Student: The target is a TonB C-terminal domain-containing protein from a Verrucomicrobiota bacterium: MSGNITNRGISSVNALGTPLGRYEKILKDSIGSRWYSYVDQKRDLISIGTLQLRFDVDRSGRVKNLKITENTSNESFANICVQSVLESQLPPIPDDLANTLPTEGLEIEGMNFIIYPN

The starting design is a 77-residue minibinder: MKNRGRKLKAFMIFLTRKKKDDDGDIEYSLVDEYEEDLDSLPEFIKKLLNFKIKNEEDVKEYNKKVKEYVKEYIKEL

Computed backbone of the complex, before any changes:
Amino acid sequence: MSGNITNRGISSVNALGTPLGRYEKILKDSIGSRWYSYVDQKRDLISIGTLQLRFDVDRSGRVKNLKITENTSNESFANICVQSVLESQLPPIPDDLANTLPTEGLEIEGMNFIIYPN
Amino acid sequence: MKNRGRKLKAFMIFLTRKKKDDDGDIEYSLVDEYEEDLDSLPEFIKKLLNFKIKNEEDVKEYNKKVKEYVKEYIKEL
């Protein structure tokens, strides 16, 4: 994988050269925009910390096997993070990527949501 | 000291795992939001952004470091 993303709050242009990178940008943008909106709305309910999710995205774009694998923040934060993923409207994985994936689809090993003081 | 009047910042970063069906190799991708002004990011985020993941041991180390870095950052405030 091509590591770093250097964009103004949007995923790296380097990732756009591959089918995986293009779909990863869709994931980030769809989940991220909803998550940041919830964070802004419910800022007073959220405590500092991290939450980690794992899940799969199947070929139809549906989230499967969602688990919280770590949470050092509070329950309100966990709800916001899970909602952001479950409510995202992901498109089907394009054929050029889907044909390279197992039946389970694309694995998200660790989606980390971080709240820290400035 | 948790009530220092500091503004809370939000950052999302995730790791995808792709097993290639043809030969069984595993590809890892690290995807993040990245501010244009790198100097505005705290050092722990810069370390996470530069993490290189090639195998399962690196995945374990990365996941461990995410929470450790945040915990250390909070302690030093």

Where do they meet?

Tutor: The binder's first strand pairs with the target's Glu107 to Asn118 stretch. Its side chains reach the target helix bearing Glu24, Lys28 and Trp35, while the binder's second helix covers target Ile48, Thr50 and Gln52. All structures and outcomes here are computed, not measured.

Student: What comes of mutating the binder's Ala10 to Trp, Arg17 to His and Leu30 to Gln?

Tutor: Ala10 rests against target Trp35 and Tyr36, Arg17 salt-bridges target Glu107, and Leu30 has no lasting contact. The variant ranks far lower. Trp10 reaches target Val39 and Arg43, but binder contacts with target Met111 and Ile114 go. Crowding is plausible, though no mutation is isolated.

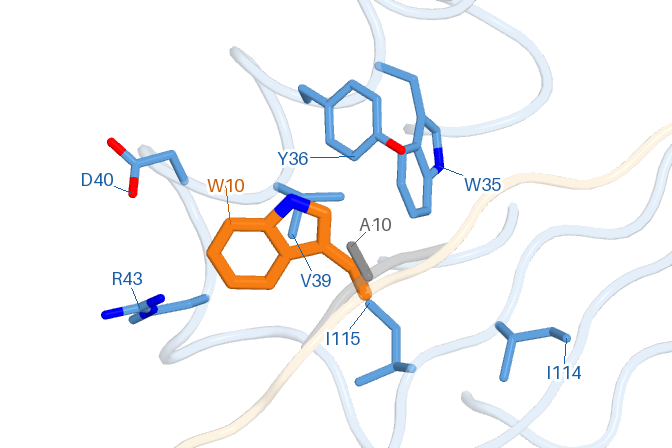
Ala10 to Trp near target Trp35 and Tyr36, with the old side chain gray, the new orange and target residues blue. Only one of the repeated predictions is pictured each time, with dashes for its possible hydrogen bonds; the text follows the consensus of the predictions, so the two can differ.

Student: And Asn3 to Phe?

Tutor: Asn3, in a loop, makes no regular contact. This ranks higher and becomes the incumbent. Phe3 lies against target Ile48 and Pro117, probably burying more nonpolar surface.

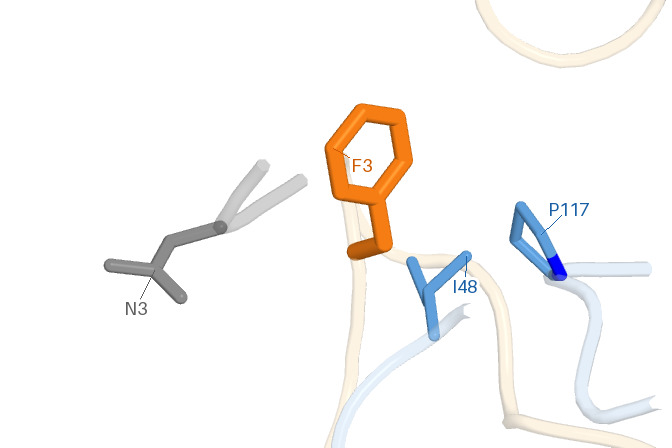
Asn3 to Phe beside target Ile48 and Pro117, old binder superposed on the new pose.

Student: Arg17 to His, Glu27 to Gly and Val66 to Pro?

Tutor: Arg17 bridges target Glu107, Glu27 touches target Leu20, and helical Val66 meets target Thr50, Asn112 and Ile114. The ranking holds about level, so the incumbent stays. The bridge and the Leu20 and Ile114 contacts go, but His17 keeps its backbone pairing and hydrogen-bonds to target Glu109, perhaps compensating.

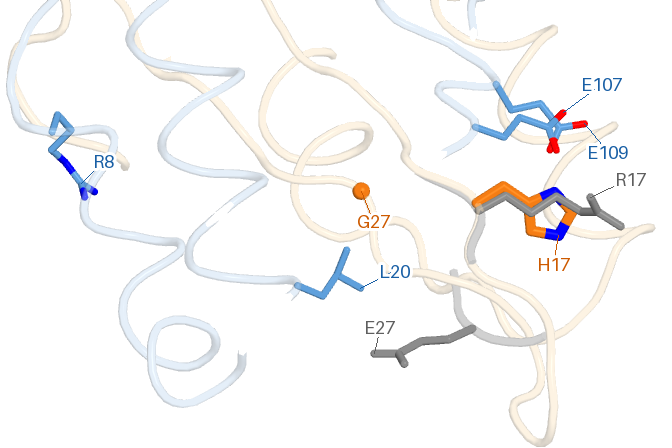
Arg17 to His and Glu27 to Gly, with target Leu20, Glu107 and Glu109.

Student: Lys9 to Arg with Arg17 to Lys?

Tutor: Lys9 lies along target Tyr116 and Asn118, and Arg17 along target Glu107 and Glu109. It ranks about the same. Arg9 keeps those neighbours and Lys17 moves the salt bridge to Glu109, so either basic residue seems adequate.

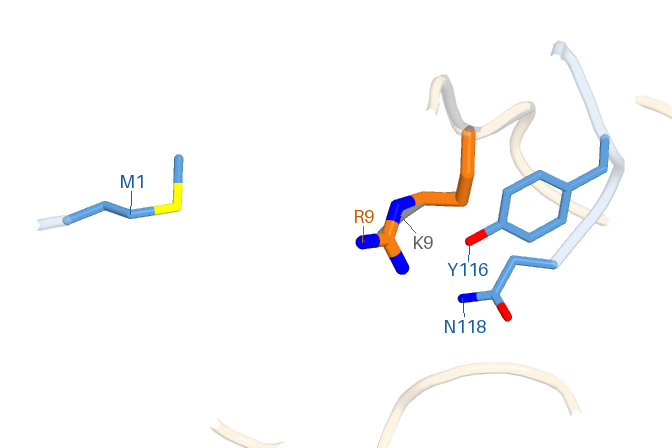
Lys9 to Arg near target Tyr116 and Asn118.

Student: Lys7 to Tyr, Glu27 to Asp and Asn63 to Thr?

Tutor: Lys7 pairs its backbone with target Asn118, Glu27 touches target Leu20, and Asn63 hydrogen-bonds to target Gln52, Glu109 and Asn112. Together they rank lower. Tyr7 keeps the pairing, but Asp27 leaves Leu20 and Thr63 retains only Gln52. Shorter reach may contribute.

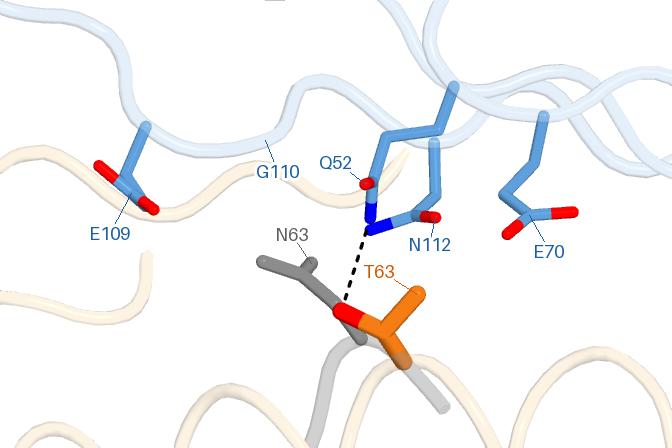
Asn63 to Thr among target Gln52, Glu109 and Asn112.

Student: What about Met1 to Gln and Lys9 to Tyr?

Tutor: Met1 touches target Ile46 and Ser47; Lys9 flanks target Tyr116 and Asn118. The pair ranks lower. Tyr9 preserves its contacts while polar Gln1 loses hold, suggesting that methionine's nonpolar contact is useful.

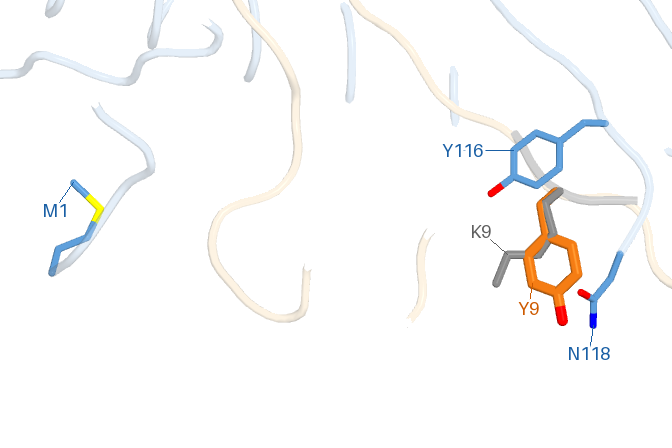
Lys9 to Tyr with target Tyr116 and Asn118.

Student: Leu41 to Val and Pro42 to Lys?

Tutor: Both sit in a loop, Leu41 without a stable target contact and Pro42 against target Tyr116. This ranks far lower. The binder shifts, Lys42 leaves Tyr116, Val41 only grazes it, and Phe3 loses target Pro117. The original loop may help position the interface.

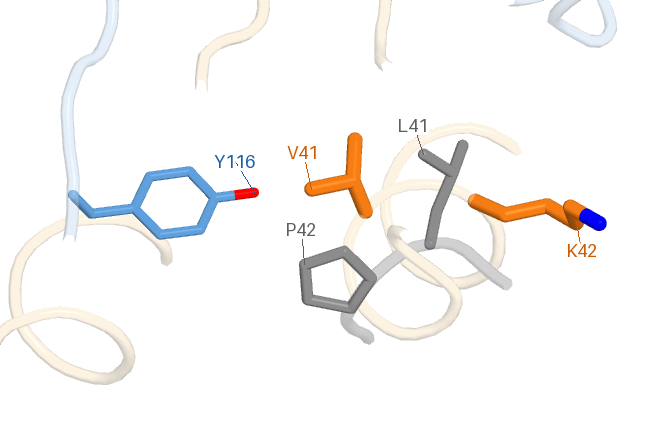
Leu41 to Val and Pro42 to Lys near target Tyr116, old binder superposed on the new pose.

Student: Arg17 to Lys, Glu33 to Met and Tyr34 to Gln?

Tutor: Arg17 bridges target Glu107, Glu33 hydrogen-bonds to target Tyr36, and Tyr34 has a backbone hydrogen bond with target Asn4. The rank is essentially unchanged. Lys17 bridges target Glu109, Gln34 leaves Asn4, and Met33 lies across target Lys28, Gly32 and Tyr36, possibly replacing hydrogen bonding with packing.

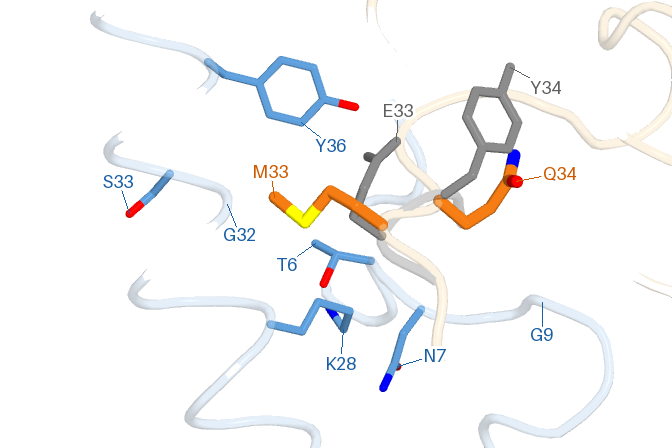
Glu33 to Met and Tyr34 to Gln, with target Lys28, Gly32 and Tyr36.

Student: Thr16 to Arg, Asp32 to His and Ile45 to Met?

Tutor: Thr16 hydrogen-bonds to target Glu24, Asp32 skims the target's N-terminus, and Ile45 meets target Tyr116. The variant ranks lower, although Arg16 salt-bridges Glu24 and the others keep similar surroundings. Binder contacts with target Ile114 and Glu109 are lost, but the cause is unclear.

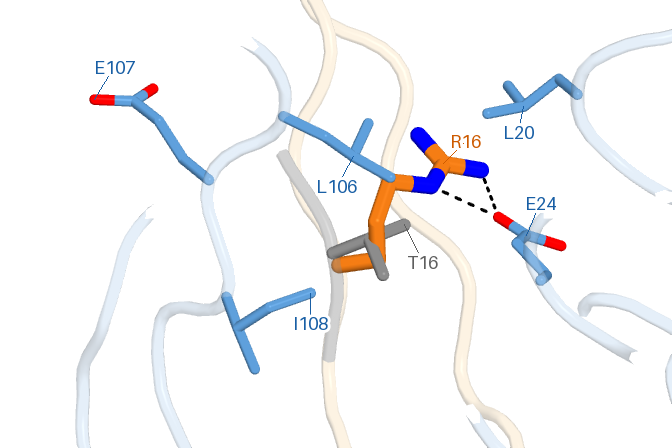
Thr16 to Arg near target Leu20, Glu24 and Ile108.

Student: Ala10 to Pro alone?

Tutor: Ala10 sits in the paired strand, facing target Trp35 and Tyr36. Proline ranks about equally, keeping both and adding target Val39. With the tryptophan variant, this hints that the space suits compact residues.

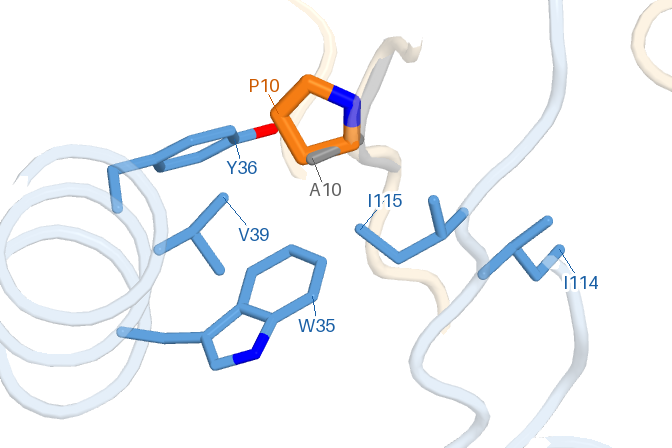
Ala10 to Pro beside target Trp35, Tyr36 and Val39.

Student: Glu33 to Ile, Phe51 to Trp and Asn63 to His?

Tutor: Glu33 bonds to target Tyr36, Phe51 has no settled contact, and Asn63 links target Gln52, Glu109 and Asn112. There is no real change in rank. Ile33 meets Tyr36 and target Lys28, Trp51 brushes target Arg8, and His63 still reaches Gln52 and Glu109. Asparagine's full network appears dispensable.

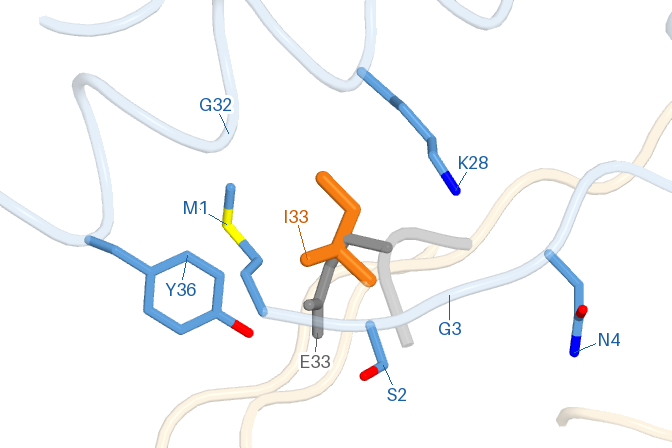
Glu33 to Ile near target Lys28 and Tyr36.

Student: Leu15 to Asn and Ile45 to Phe?

Tutor: Leu15 pairs with the target backbone at Glu109 and Gly110 and leans on Glu109; Ile45 touches target Tyr116. This ranks lower. Asn15 trades that packing for a hydrogen bond to Gly110, and Phe45 adds target Ile114. Asparagine's weak strand preference or phenylalanine's bulk could be responsible.

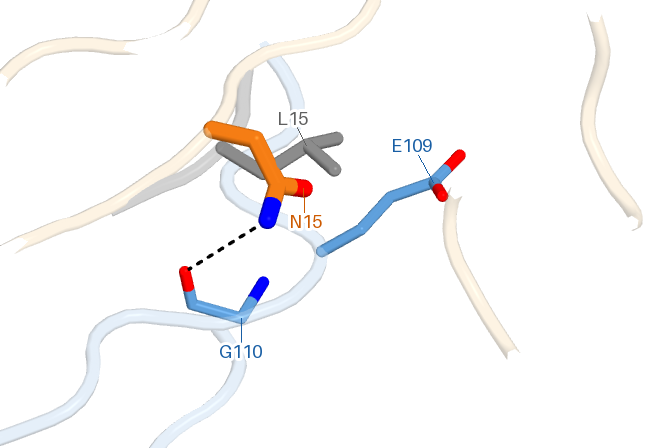
Leu15 to Asn beside target Glu109 and Gly110.

Student: Lys9 to Tyr, Ser29 to Arg and Leu49 to Ile?

Tutor: Lys9 borders target Tyr116 and Asn118, Ser29 hydrogen-bonds to target Glu24, and Leu49 makes no consistent contact. It ranks level with the incumbent, despite Arg29 salt-bridging Glu24. Tyr9 again keeps its contacts, pointing toward Met1 as the earlier pair's problem.

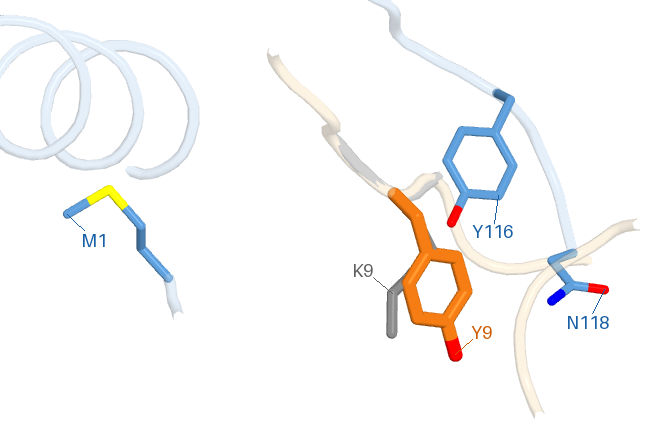
Lys9 to Tyr alongside target Tyr116 and Asn118.

Student: Lys52 to Tyr?

Tutor: Lys52 is a loop residue without a persistent target contact. The variant ranks far lower. Tyr52 finds no partner either, while binder Lys18 loses target Leu97 and Thr100. The effect seems indirect, and the contacts don't explain its size.

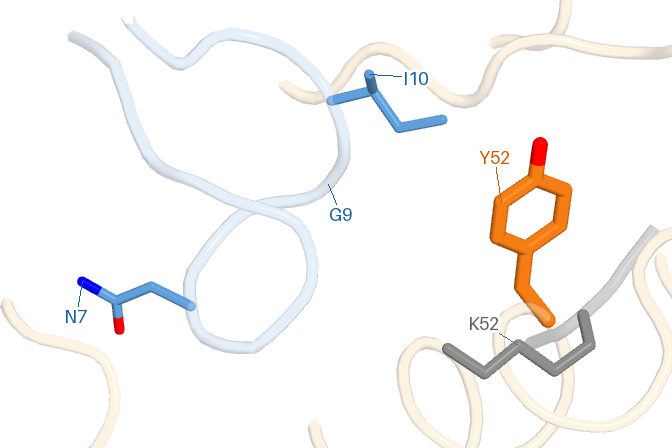
Lys52 to Tyr, with target Asn7, Gly9 and Ile10.

Student: Phe3 to Trp, Leu30 to Ile and Tyr34 to Phe?

Tutor: Phe3 covers target Ile48 and Pro117, Leu30 grazes target Thr6 through Arg8, and Tyr34 bonds to target Asn4. The ranking hardly moves. Ile30 pairs with Thr6, Phe34 releases Asn4, and Trp3 covers the same patch, which apparently accepts either ring.

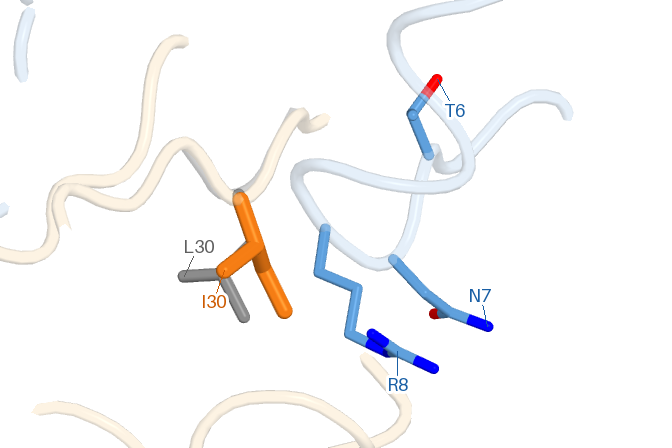
Leu30 to Ile near target Thr6, Asn7 and Arg8.

Student: Asp32 to Val, Glu35 to Lys and Leu49 to Ile?

Tutor: Asp32 and Glu35 lightly touch the target's N-terminus; Leu49 has no firm contact. This ranks higher, and all three enter the incumbent. Lys35 reaches target Tyr36 and binder Glu33 bridges target Lys28, while Val32 and Ile49 engage little. Less negative charge may suit this acid-rich target, or valine may steady the strand; neither is isolated.

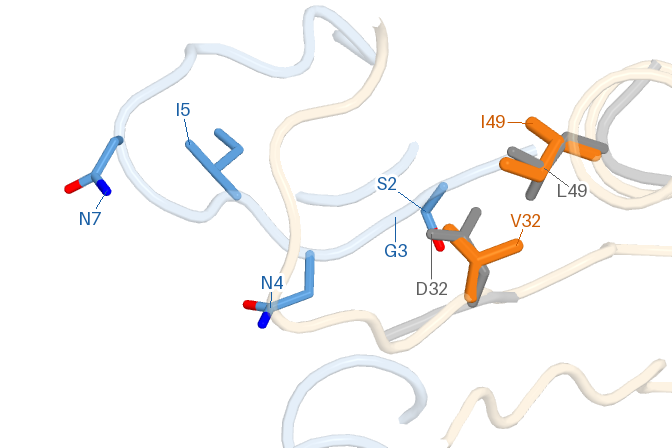
Asp32 to Val and Leu49 to Ile, with target Ser2 through Ile5 and Asn7.

Student: Ile13 to Ser and Val70 to Leu?

Tutor: Ile13 pairs its backbone with target Asn112, and helical Val70 touches target Thr50. The variant ranks higher and takes over as incumbent. Ser13 keeps the pairing, while Leu70 spans Thr50 and target Gly49 and Tyr116. Its longer side chain plausibly fills the interface better, though serine may contribute.

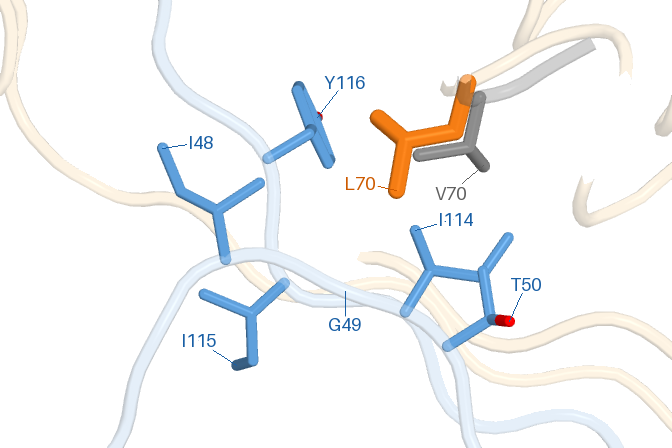
Val70 to Leu among target Gly49, Thr50 and Tyr116.

Student: Which design is best overall?

Tutor: That one, carrying Phe3, Ser13, Val32, Lys35, Ile49 and Leu70. It ranks far higher than the start, with a confidently predicted interface: MKFRGRKLKAFMSFLTRKKKDDDGDIEYSLVVEYKEDLDSLPEFIKKLINFKIKNEEDVKEYNKKVKEYLKEYIKEL

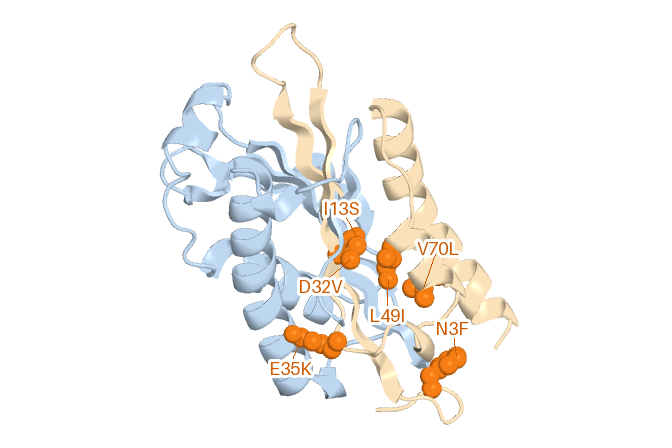
The final complex, target pale blue and binder pale orange, with changed side chains as orange spheres.

Student: So what does this target want?

Tutor: The predictions favor a strand, binder residues 7 to 17, paired with the target's own. Nonpolar Leu8, Phe11, Met12 and Phe14 line it in the best design, though none is tested by mutation. Position 10 appears to need something compact against target Trp35 and Tyr36.

The clearest gain is an aromatic ring at binder position 3, over target Ile48 and Pro117. Leucine at 70 and less acidic residues at 32 and 35 are favored within their combinations. Positions 9, 17 and 33 look tolerant, and added salt bridges to target Glu24 bring no evident gain.

The predictions argue against tyrosine at binder position 52 and against altering the Leu41–Pro42 loop. More tentatively, they favor keeping Met1, Leu15 and Ile45, and avoiding tryptophan at 10.